The target is V-type ATP synthase subunit E from Clostridium.

Target sequence: MSNITGLTNKIIEDAKVSSKEIMDDAKKKEKIIIDEKVSIAENERKLILSKAEEESKVRAGRIISNANLQVRDMKLSAKIEVLDNVFNAAVEELSRMTGGELLNFIKNTILLLDIDGDEEIIVGENEDRVTTEFINEINKELNAKGKLGKIKLSQKRIKIKGGYILAKNGIEINNTFESRVKSLRDDMEAEVAKVLFS

Starting nanobody sequence, numbered sequentially along the chain: QVQLVESGGGLVQPGGSLRLSCAASGFTISSYSMTWVRQAPGKGPEWIAVIQKGIVITRTDSTKGRFTISRDNAKNTLYLQMTSLKPEDTALYYCAKAKSRRLRVEILYRGPGTQVTVSS

This is the structural model for those sequences.
Amino acid sequence: MSNITGLTNKIIEDAKVSSKEIMDDAKKKEKIIIDEKVSIAENERKLILSKAEEESKVRAGRIISNANLQVRDMKLSAKIEVLDNVFNAAVEELSRMTGGELLNFIKNTILLLDIDGDEEIIVGENEDRVTTEFINEINKELNAKGKLGKIKLSQKRIKIKGGYILAKNGIEINNTFESRVKSLRDDMEAEVAKVLFS
Amino acid sequence: QVQLVESGGGLVQPGGSLRLSCAASGFTISSYSMTWVRQAPGKGPEWIAVIQKGIVITRTDSTKGRFTISRDNAKNTLYLQMTSLKPEDTALYYCAKAKSRRLRVEILYRGPGTQVTVSS
Repeated sequence: MSNITGLTNKIIEDAKVSSKEIMDDAKKKEKIIIDEKVSIAENERKLILSKAEEESKVRAGRIISNANLQVRDMKLSAKIEVLDNVFNAAVEELSRMTGGELLNFIKNTILLLDIDGDEEIIVGENEDRVTTEFINEINKELNAKGKLGKIKLSQKRIKIKGGYILAKNGIEINNTFESRVKSLRDDMEAEVAKVLFS
Repeated sequence: QVQLVESGGGLVQPGGSLRLSCAASGFTISSYSMTWVRQAPGKGPEWIAVIQKGIVITRTDSTKGRFTISRDNAKNTLYLQMTSLKPEDTALYYCAKAKSRRLRVEILYRGPGTQVTVSS
């Protein structure tokens, strides 16, 4: 009967060894599957982070580029405003002419114009220095140049800083300070900008 | 060779605005009188404005201050800014090298023009 007990023990031990081998093999397969899944997940994580980093660089670059465009636009706008102020200041300085300087300007420029001499002169709302007596002086000098000498001071007044308009038959010659400075700006703006901003 | 080429015309609704351009080559526009002239269908040419040596001469009867002549000497280009356009402004618009004498405008050389049509 001791031989039966030894055989029984051997069967049990063989079953334990086989069970252990099955469990160990299952654990190896489990480890391989887990390691493979972890590796895939880690590669996915690296790709997501790499993509996010690249997208962040692109976005930052776009923000900087937009800011540079805005700064350039602001600088251009500021330069235009300074140019406007310079030429507006020129108009204001002309408006501060003494009466003698203004009257000489009007007379000398009218005498140089290629006109008939019977035009109507229109001056600013606040211009008291251009009188009928002054117009008579101009007419005398126009006559001496062989022109009609029939310029009339208009009752019509206009909102200008200075200068005058000559009008005849629906035609106006604009010799206001505003118009002359605007015309000079067309000629001088690049040179003035170079002096101001270089 | 002297050349004037107008652009900027087209169809516009009443009350609208257009800016006409005139590119000049073969001469310097700042050295001459420059003018804009229009010719409506079935009518004679009508000069609108002249610019000469910083002096602007305009017609007040037809445009009533709605049109502004200007120039860009660096680009050798003449402009006509038109605002508050009316159907009666429909015409062929051309720029010209001109001579202004005793408030009269004499055309010396003109471009082919650009059509402006103001219609609702």

All structures here are computed models, and the binding outcomes are predictions drawn from them rather than measurements.

The first design makes two edits in the binder's CDR3, R102→K and L103→N, and is predicted to perform like the starting nanobody, which remains the reference. Lysine keeps the salt bridge to target D116 and still rests against D114, but loses the backbone hydrogen bond to it. Asparagine gives up leucine's packing against target K168, I171 and I173, and only grazes D116 and I171. The contacts do not explain why these losses cost so little.

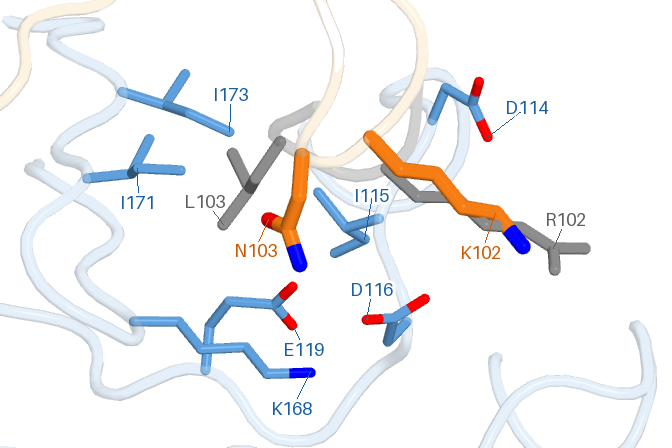
R102→K and L103→N are shown with old side chains in gray, new ones in orange and target residues, including D114, D116 and I171, in blue. Dashes in these pictures mark polar contacts in a single prediction; the description keeps to bonds found in a majority of the models.

Once T58→Y and R102→Y are in the sequence, predicted affinity is far lower. In the reference, T58 in CDR2 pairs its backbone with target E172, and R102 forms a salt bridge with target D116. The variant cannot be placed reliably on the target. Losing the positive charge beside two aspartates could hurt, as could a bulky ring at 58, but the effects cannot be separated.

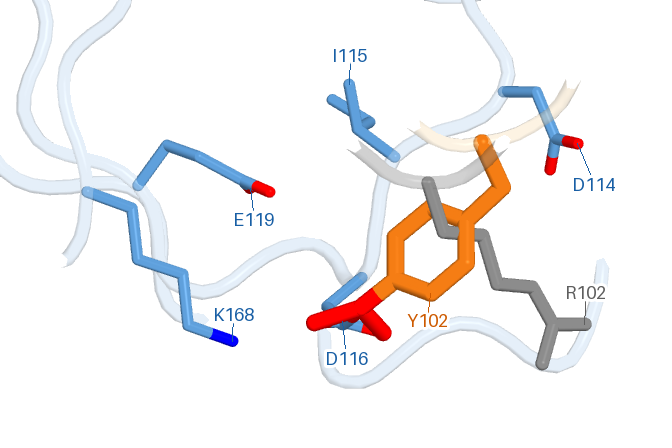
R102→Y is shown near target D114, I115 and D116.

The binder with R101→Y and L103→Y is expected to match the reference. Position 101 only brushes target D114 with either side chain. Y103 preserves leucine's packing and adds contact with target E119, including a hydrogen bond. Elsewhere, binder R71 loses its salt bridge to target D187, and binder D72 comes near the like charge of target D186. Gains and losses may cancel, and neither edit is kept.

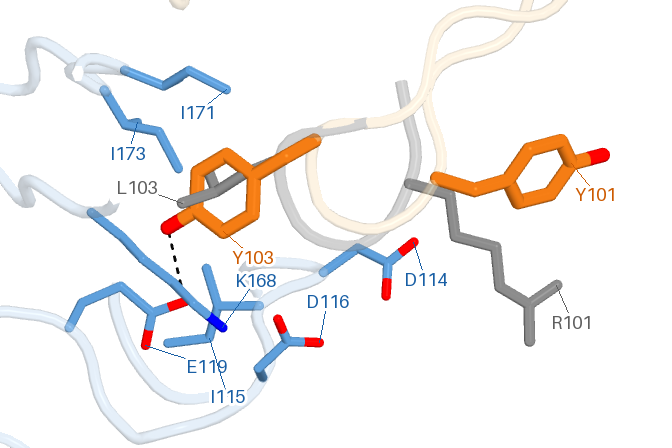
R101→Y and L103→Y appear with target D114, E119, K168, I171 and I173.

With G54→L and I57→Y in CDR2, the design is predicted to outperform the reference. Glycine offers only a backbone hydrogen bond to target S183, whereas leucine lies against R180, S183 and L184 on a target helix. Tyrosine at 57 rests on target I173, as isoleucine does. Covering the helix with a nonpolar side chain is a plausible source of the gain, although neither edit is tested alone. Both enter the new reference.

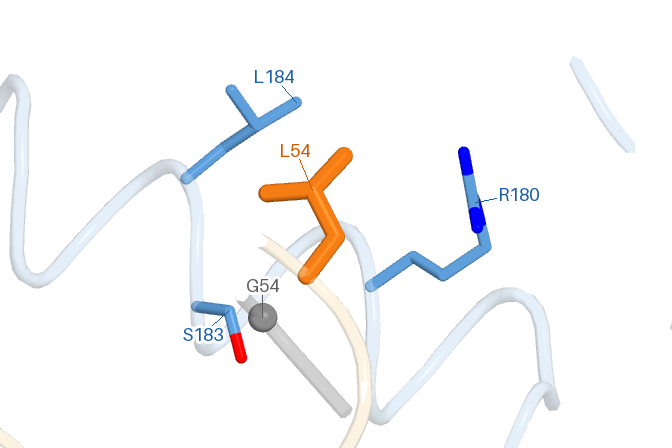
G54→L is shown beside target R180, S183 and L184.

After T58→K and E106→T, computed affinity is lower. Lysine retains the backbone hydrogen bond to target E172 without forming a salt bridge, and CDR3 position 106 has no steady contact before or after. Binder D61, in the framework, loses a backbone hydrogen bond to target G170. This suggests a disturbance of the pairing along the target strand, and the edits are dropped.

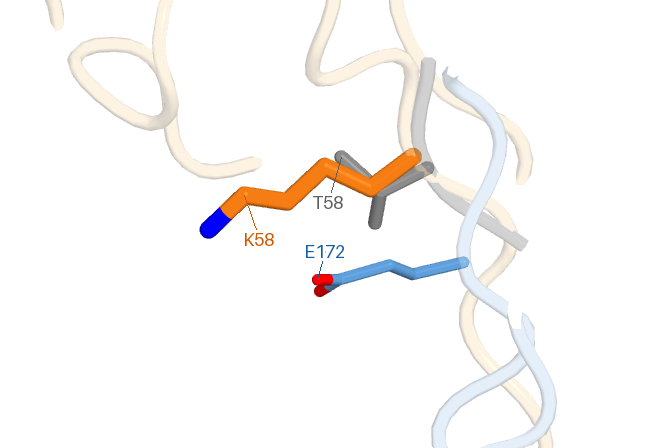
T58→K is shown with target E172.

The binder carrying L54→I and R59→S is predicted to fall far short of the reference. L54 covers the target helix in the reference, while R59 in CDR2 only skims target G170 and I171. No dependable arrangement emerges for the variant. Isoleucine branches closer to the backbone than leucine and may fit the helix poorly, or R59 may matter more than its light contacts suggest.

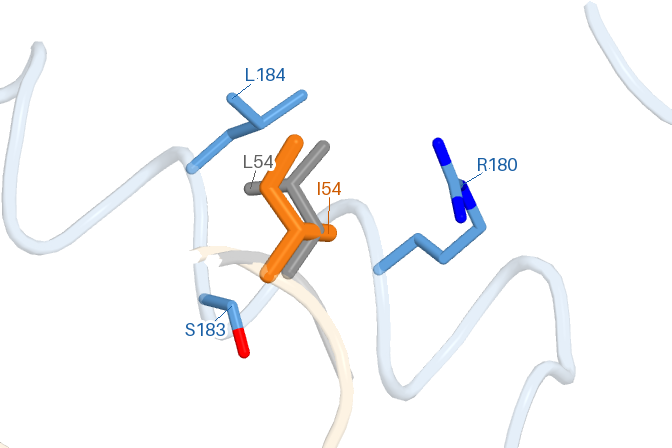
L54→I appears next to target R180, S183 and L184.

Assessed with I55→N and R59→M, the modeled binder underperforms the reference by a wide margin. I55 in CDR2 normally sits against target L113 and N175, and a polar asparagine would presumably be a poorer partner for that leucine. The new complex is too uncertain to confirm this, and the loss of R59 is again a possible cause.

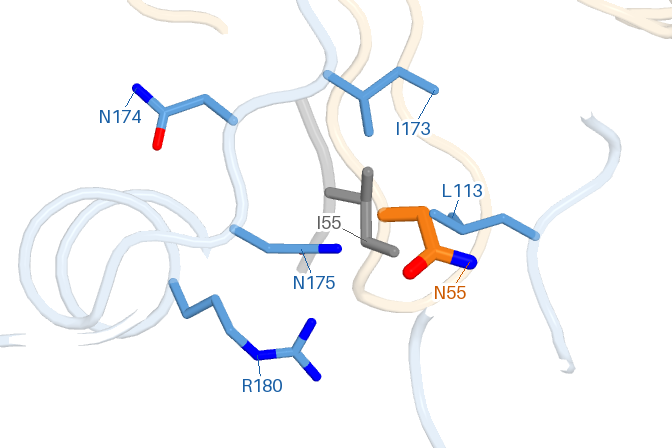
I55→N is shown among target L113, I173, N174 and N175.

Once R59→L and R101→N are introduced, expected affinity drops sharply. Both arginines make only glancing contacts in the reference, R59 with target G170 and I171 and R101 with target D114, yet the variant has no trustworthy placement. The contacts do not explain this. All three designs replacing R59 fare very badly, which points toward that residue, though each includes a second edit.

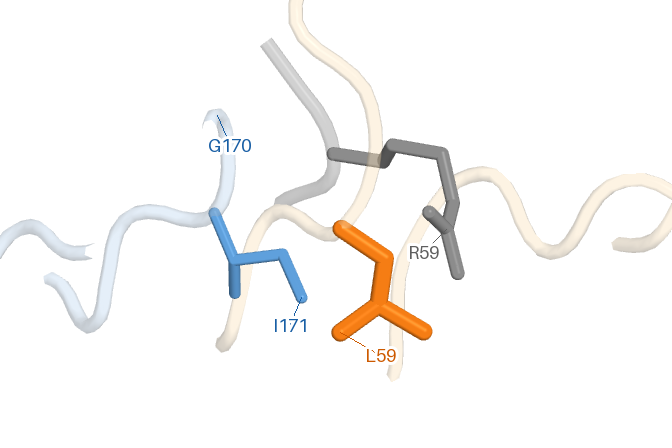
R59→L is shown near target G170 and I171, with the variant laid onto the earlier design's pose.

The binder with V56→F alone is predicted to bind far more weakly than the reference. This CDR2 position keeps its backbone hydrogen bond to target N174, the new ring reaches target S179 and S183, and binder R71 gains a hydrogen bond to S183. Added contacts evidently need not improve a design. One possible reading is that the ring crowds a space better suited to valine, which is retained.

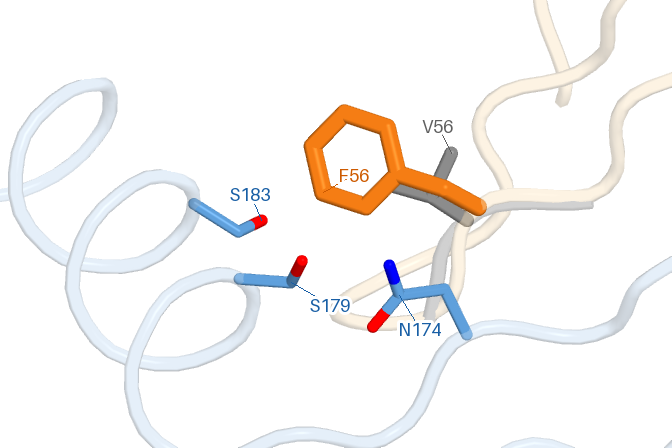
V56→F is drawn with target N174, S179 and S183.

With K53→G in CDR2 and R101→G in CDR3, the design is computed to outperform the reference and takes its place. Before and after, position 53 has only marginal contact with target S183, as does 101 with target D114, so the contacts offer no explanation. Removing long, charged side chains that contribute little, or giving the backbone glycine's freedom, may help the loops settle.

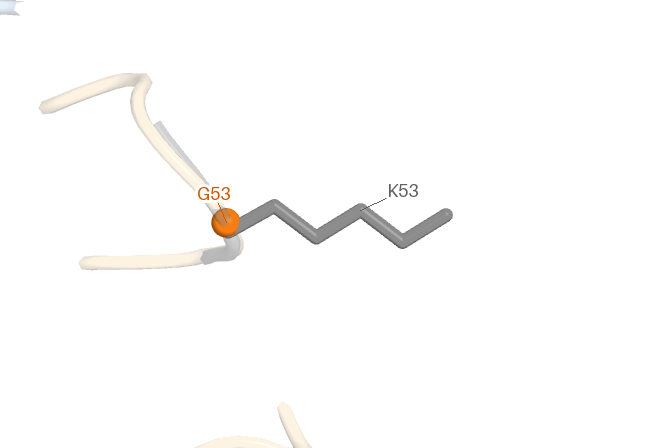
K53→G is shown with no target residue close enough to draw.

When L54→W and I55→H are made together, predicted affinity is much lower. The edits replace two aliphatic residues, one lying on the target helix and the other on target L113 and N175, and the variant finds no convincing position. Tryptophan may be too large for the first site, or histidine too polar for the second. The reference keeps L54 and I55.

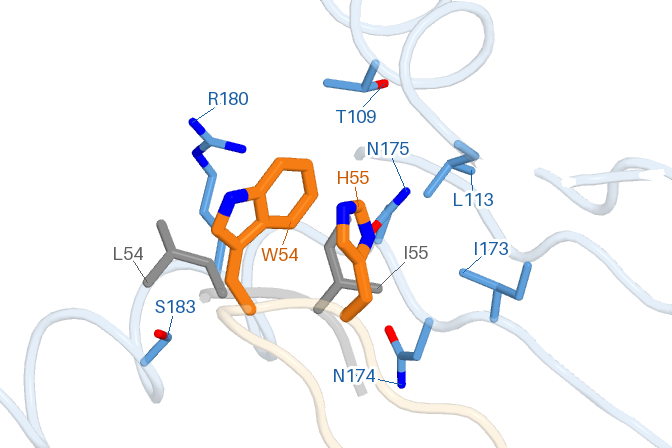
L54→W and I55→H appear with target residues including L113, N175, R180 and S183.

The binder with S100→M is predicted to outbind the reference. Neither serine nor methionine at this CDR3 position holds a steady contact with the target. However, nearby R102 regains the backbone hydrogen bond to target D114 seen in the starting design. The gain belongs to this single edit and plausibly arises indirectly, through the shape of the loop. M100 is carried forward.

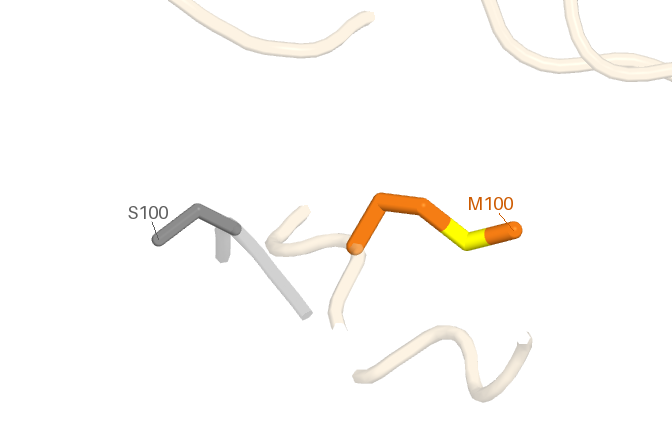
S100→M is shown with the old binder laid onto the new pose and no target residue near enough to draw.

Assessed with S30→T and G101→D, the modeled binder performs like the reference. Position 30 in CDR1 loses a faint contact with target D187. Aspartate at 101 puts a negative charge near target D114, which glycine only brushes, and binder L103 loses its packing against target K168. These changes look unfavorable, but the interface appears to absorb them. The reference stays as it is.

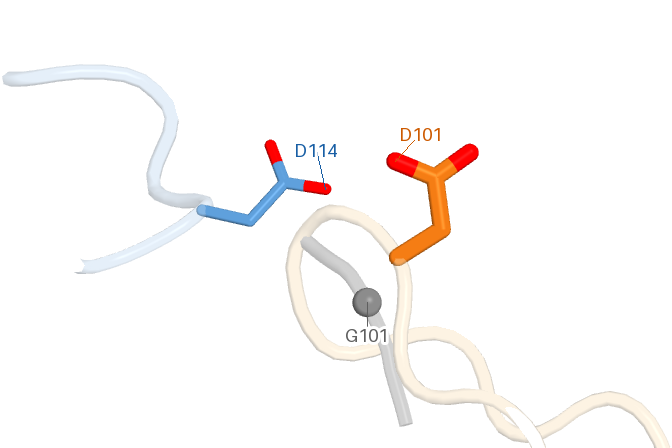
G101→D is shown beside target D114.

Once Y57→W and T58→I are in place, expected affinity is essentially unchanged. Tryptophan keeps tyrosine's contact with target I173 and extends to L113, while isoleucine preserves the backbone hydrogen bond to target E172. Like threonine, isoleucine branches at the beta carbon, a shape that favors extended strands and may explain the tolerance. Neither edit is adopted.

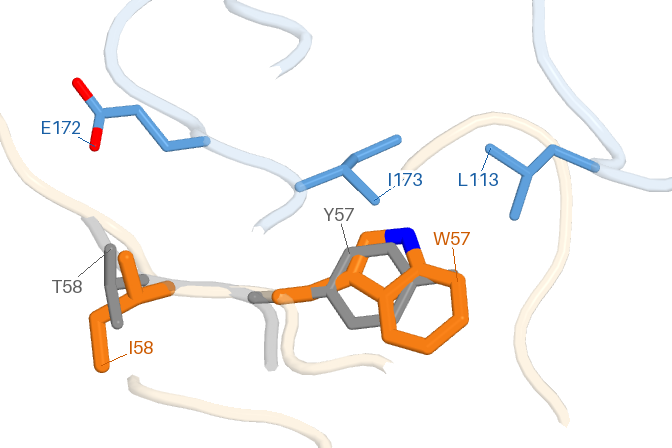
Y57→W and T58→I are drawn with target L113, E172 and I173.

The binder with L54→A and T58→R is predicted to underperform the reference. Alanine still meets target R180 but gives up leucine's packing on S183 and L184. Arginine keeps the backbone bond to target E172 and adds a salt bridge to it, and the backbone of binder G53 gains a hydrogen bond to target S183. These polar gains apparently cannot offset reduced coverage of the helix, a less suitable residue at 58, or both.

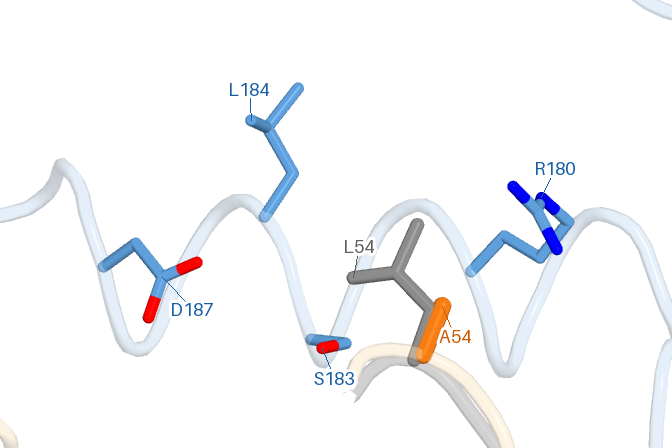
L54→A is shown with target R180, S183, L184 and D187.

With Y57→N as its only edit, the design is computed to fall far below the reference. Tyrosine lies against target I173, whereas the asparagine variant yields no reliable complex. Isoleucine, tyrosine and tryptophan all make that contact in designs that hold up, so the position probably needs a substantial hydrophobic surface, which a small amide cannot supply.

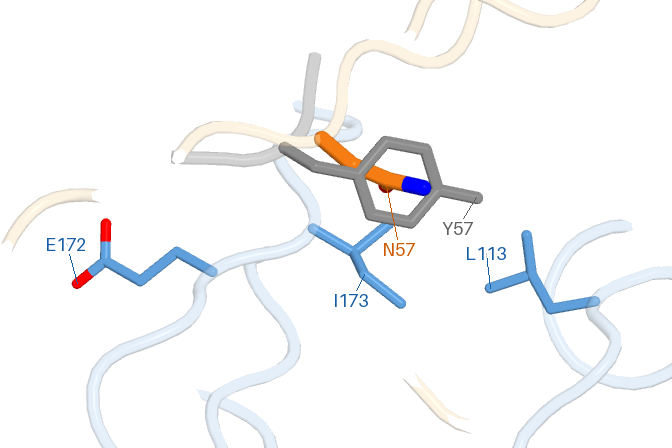
Y57→N appears near target L113, E172 and I173.

After T58→P and G101→R, predicted affinity is lower. Proline retains a backbone hydrogen bond with target E172 and also presses against it, while arginine, like glycine, scarcely reaches target D114. Binder L54 gains a backbone hydrogen bond to target S183, and binder R59 and R102 gain packing on target I171 and D116, respectively. These additions do not account for the decline. Proline may strain the strand, or restoring R101 may undo part of an earlier gain, and neither edit is kept.

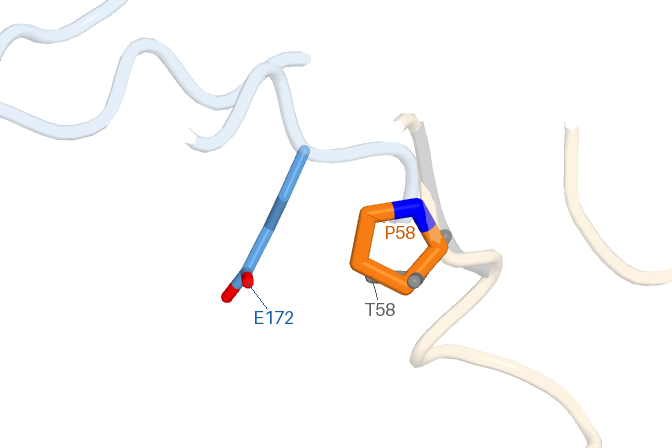
T58→P is shown next to target E172.

The best design overall carries K53→G, G54→L, I57→Y, S100→M and R101→G. It is predicted to bind far better than the starting nanobody, and its interface is modeled with confidence.

Final sequence: QVQLVESGGGLVQPGGSLRLSCAASGFTISSYSMTWVRQAPGKGPEWIAVIQGLIVYTRTDSTKGRFTISRDNAKNTLYLQMTSLKPEDTALYYCAKAKMGRLRVEILYRGPGTQVTVSS

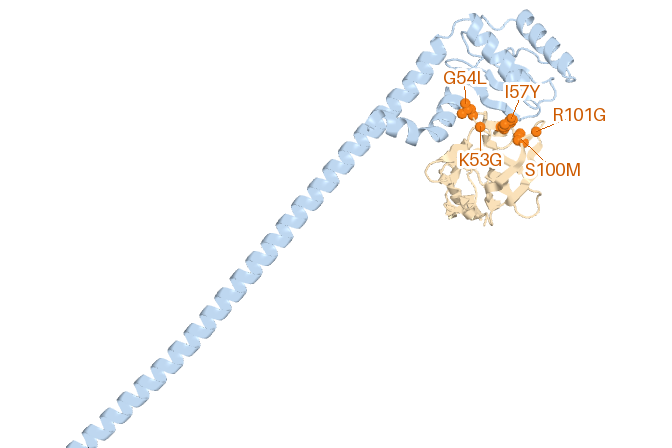
The whole final complex is shown with the target in pale blue, the binder in pale orange and the side chains that differ from the start as orange spheres.

Against this target, the predictions favor a binder that pairs its backbone with the target strand and places hydrophobic side chains around that pairing. Binder V56, T58 and T60 form backbone hydrogen bonds with target N174, E172 and G170, respectively. Compact valine is preferred at 56, and beta-branched threonine or isoleucine appears to suit 58. Position 57 favors a large hydrophobic or aromatic residue against target I173. The best design also uses leucine at 54 to cover target R180, S183 and L184, and retains I55 and R59.

Around this core, binder W47 rests on target I171, binder N73 hydrogen-bonds to target D187, and the more tolerant position 103 lies across target K168, I171 and I173. A positive side chain at 102 complements target D114 and D116. The predictions also favor methionine at 100 and the pair of glycines at 53 and 101, although these make little or no contact.

The clearest choices to avoid are phenylalanine at 56 and asparagine at 57, each very costly in the predictions on its own. Paired edits argue, less directly, against replacing L54 or R59, making 55 polar, removing the charge at 102, or putting lysine, arginine, tyrosine or proline at 58.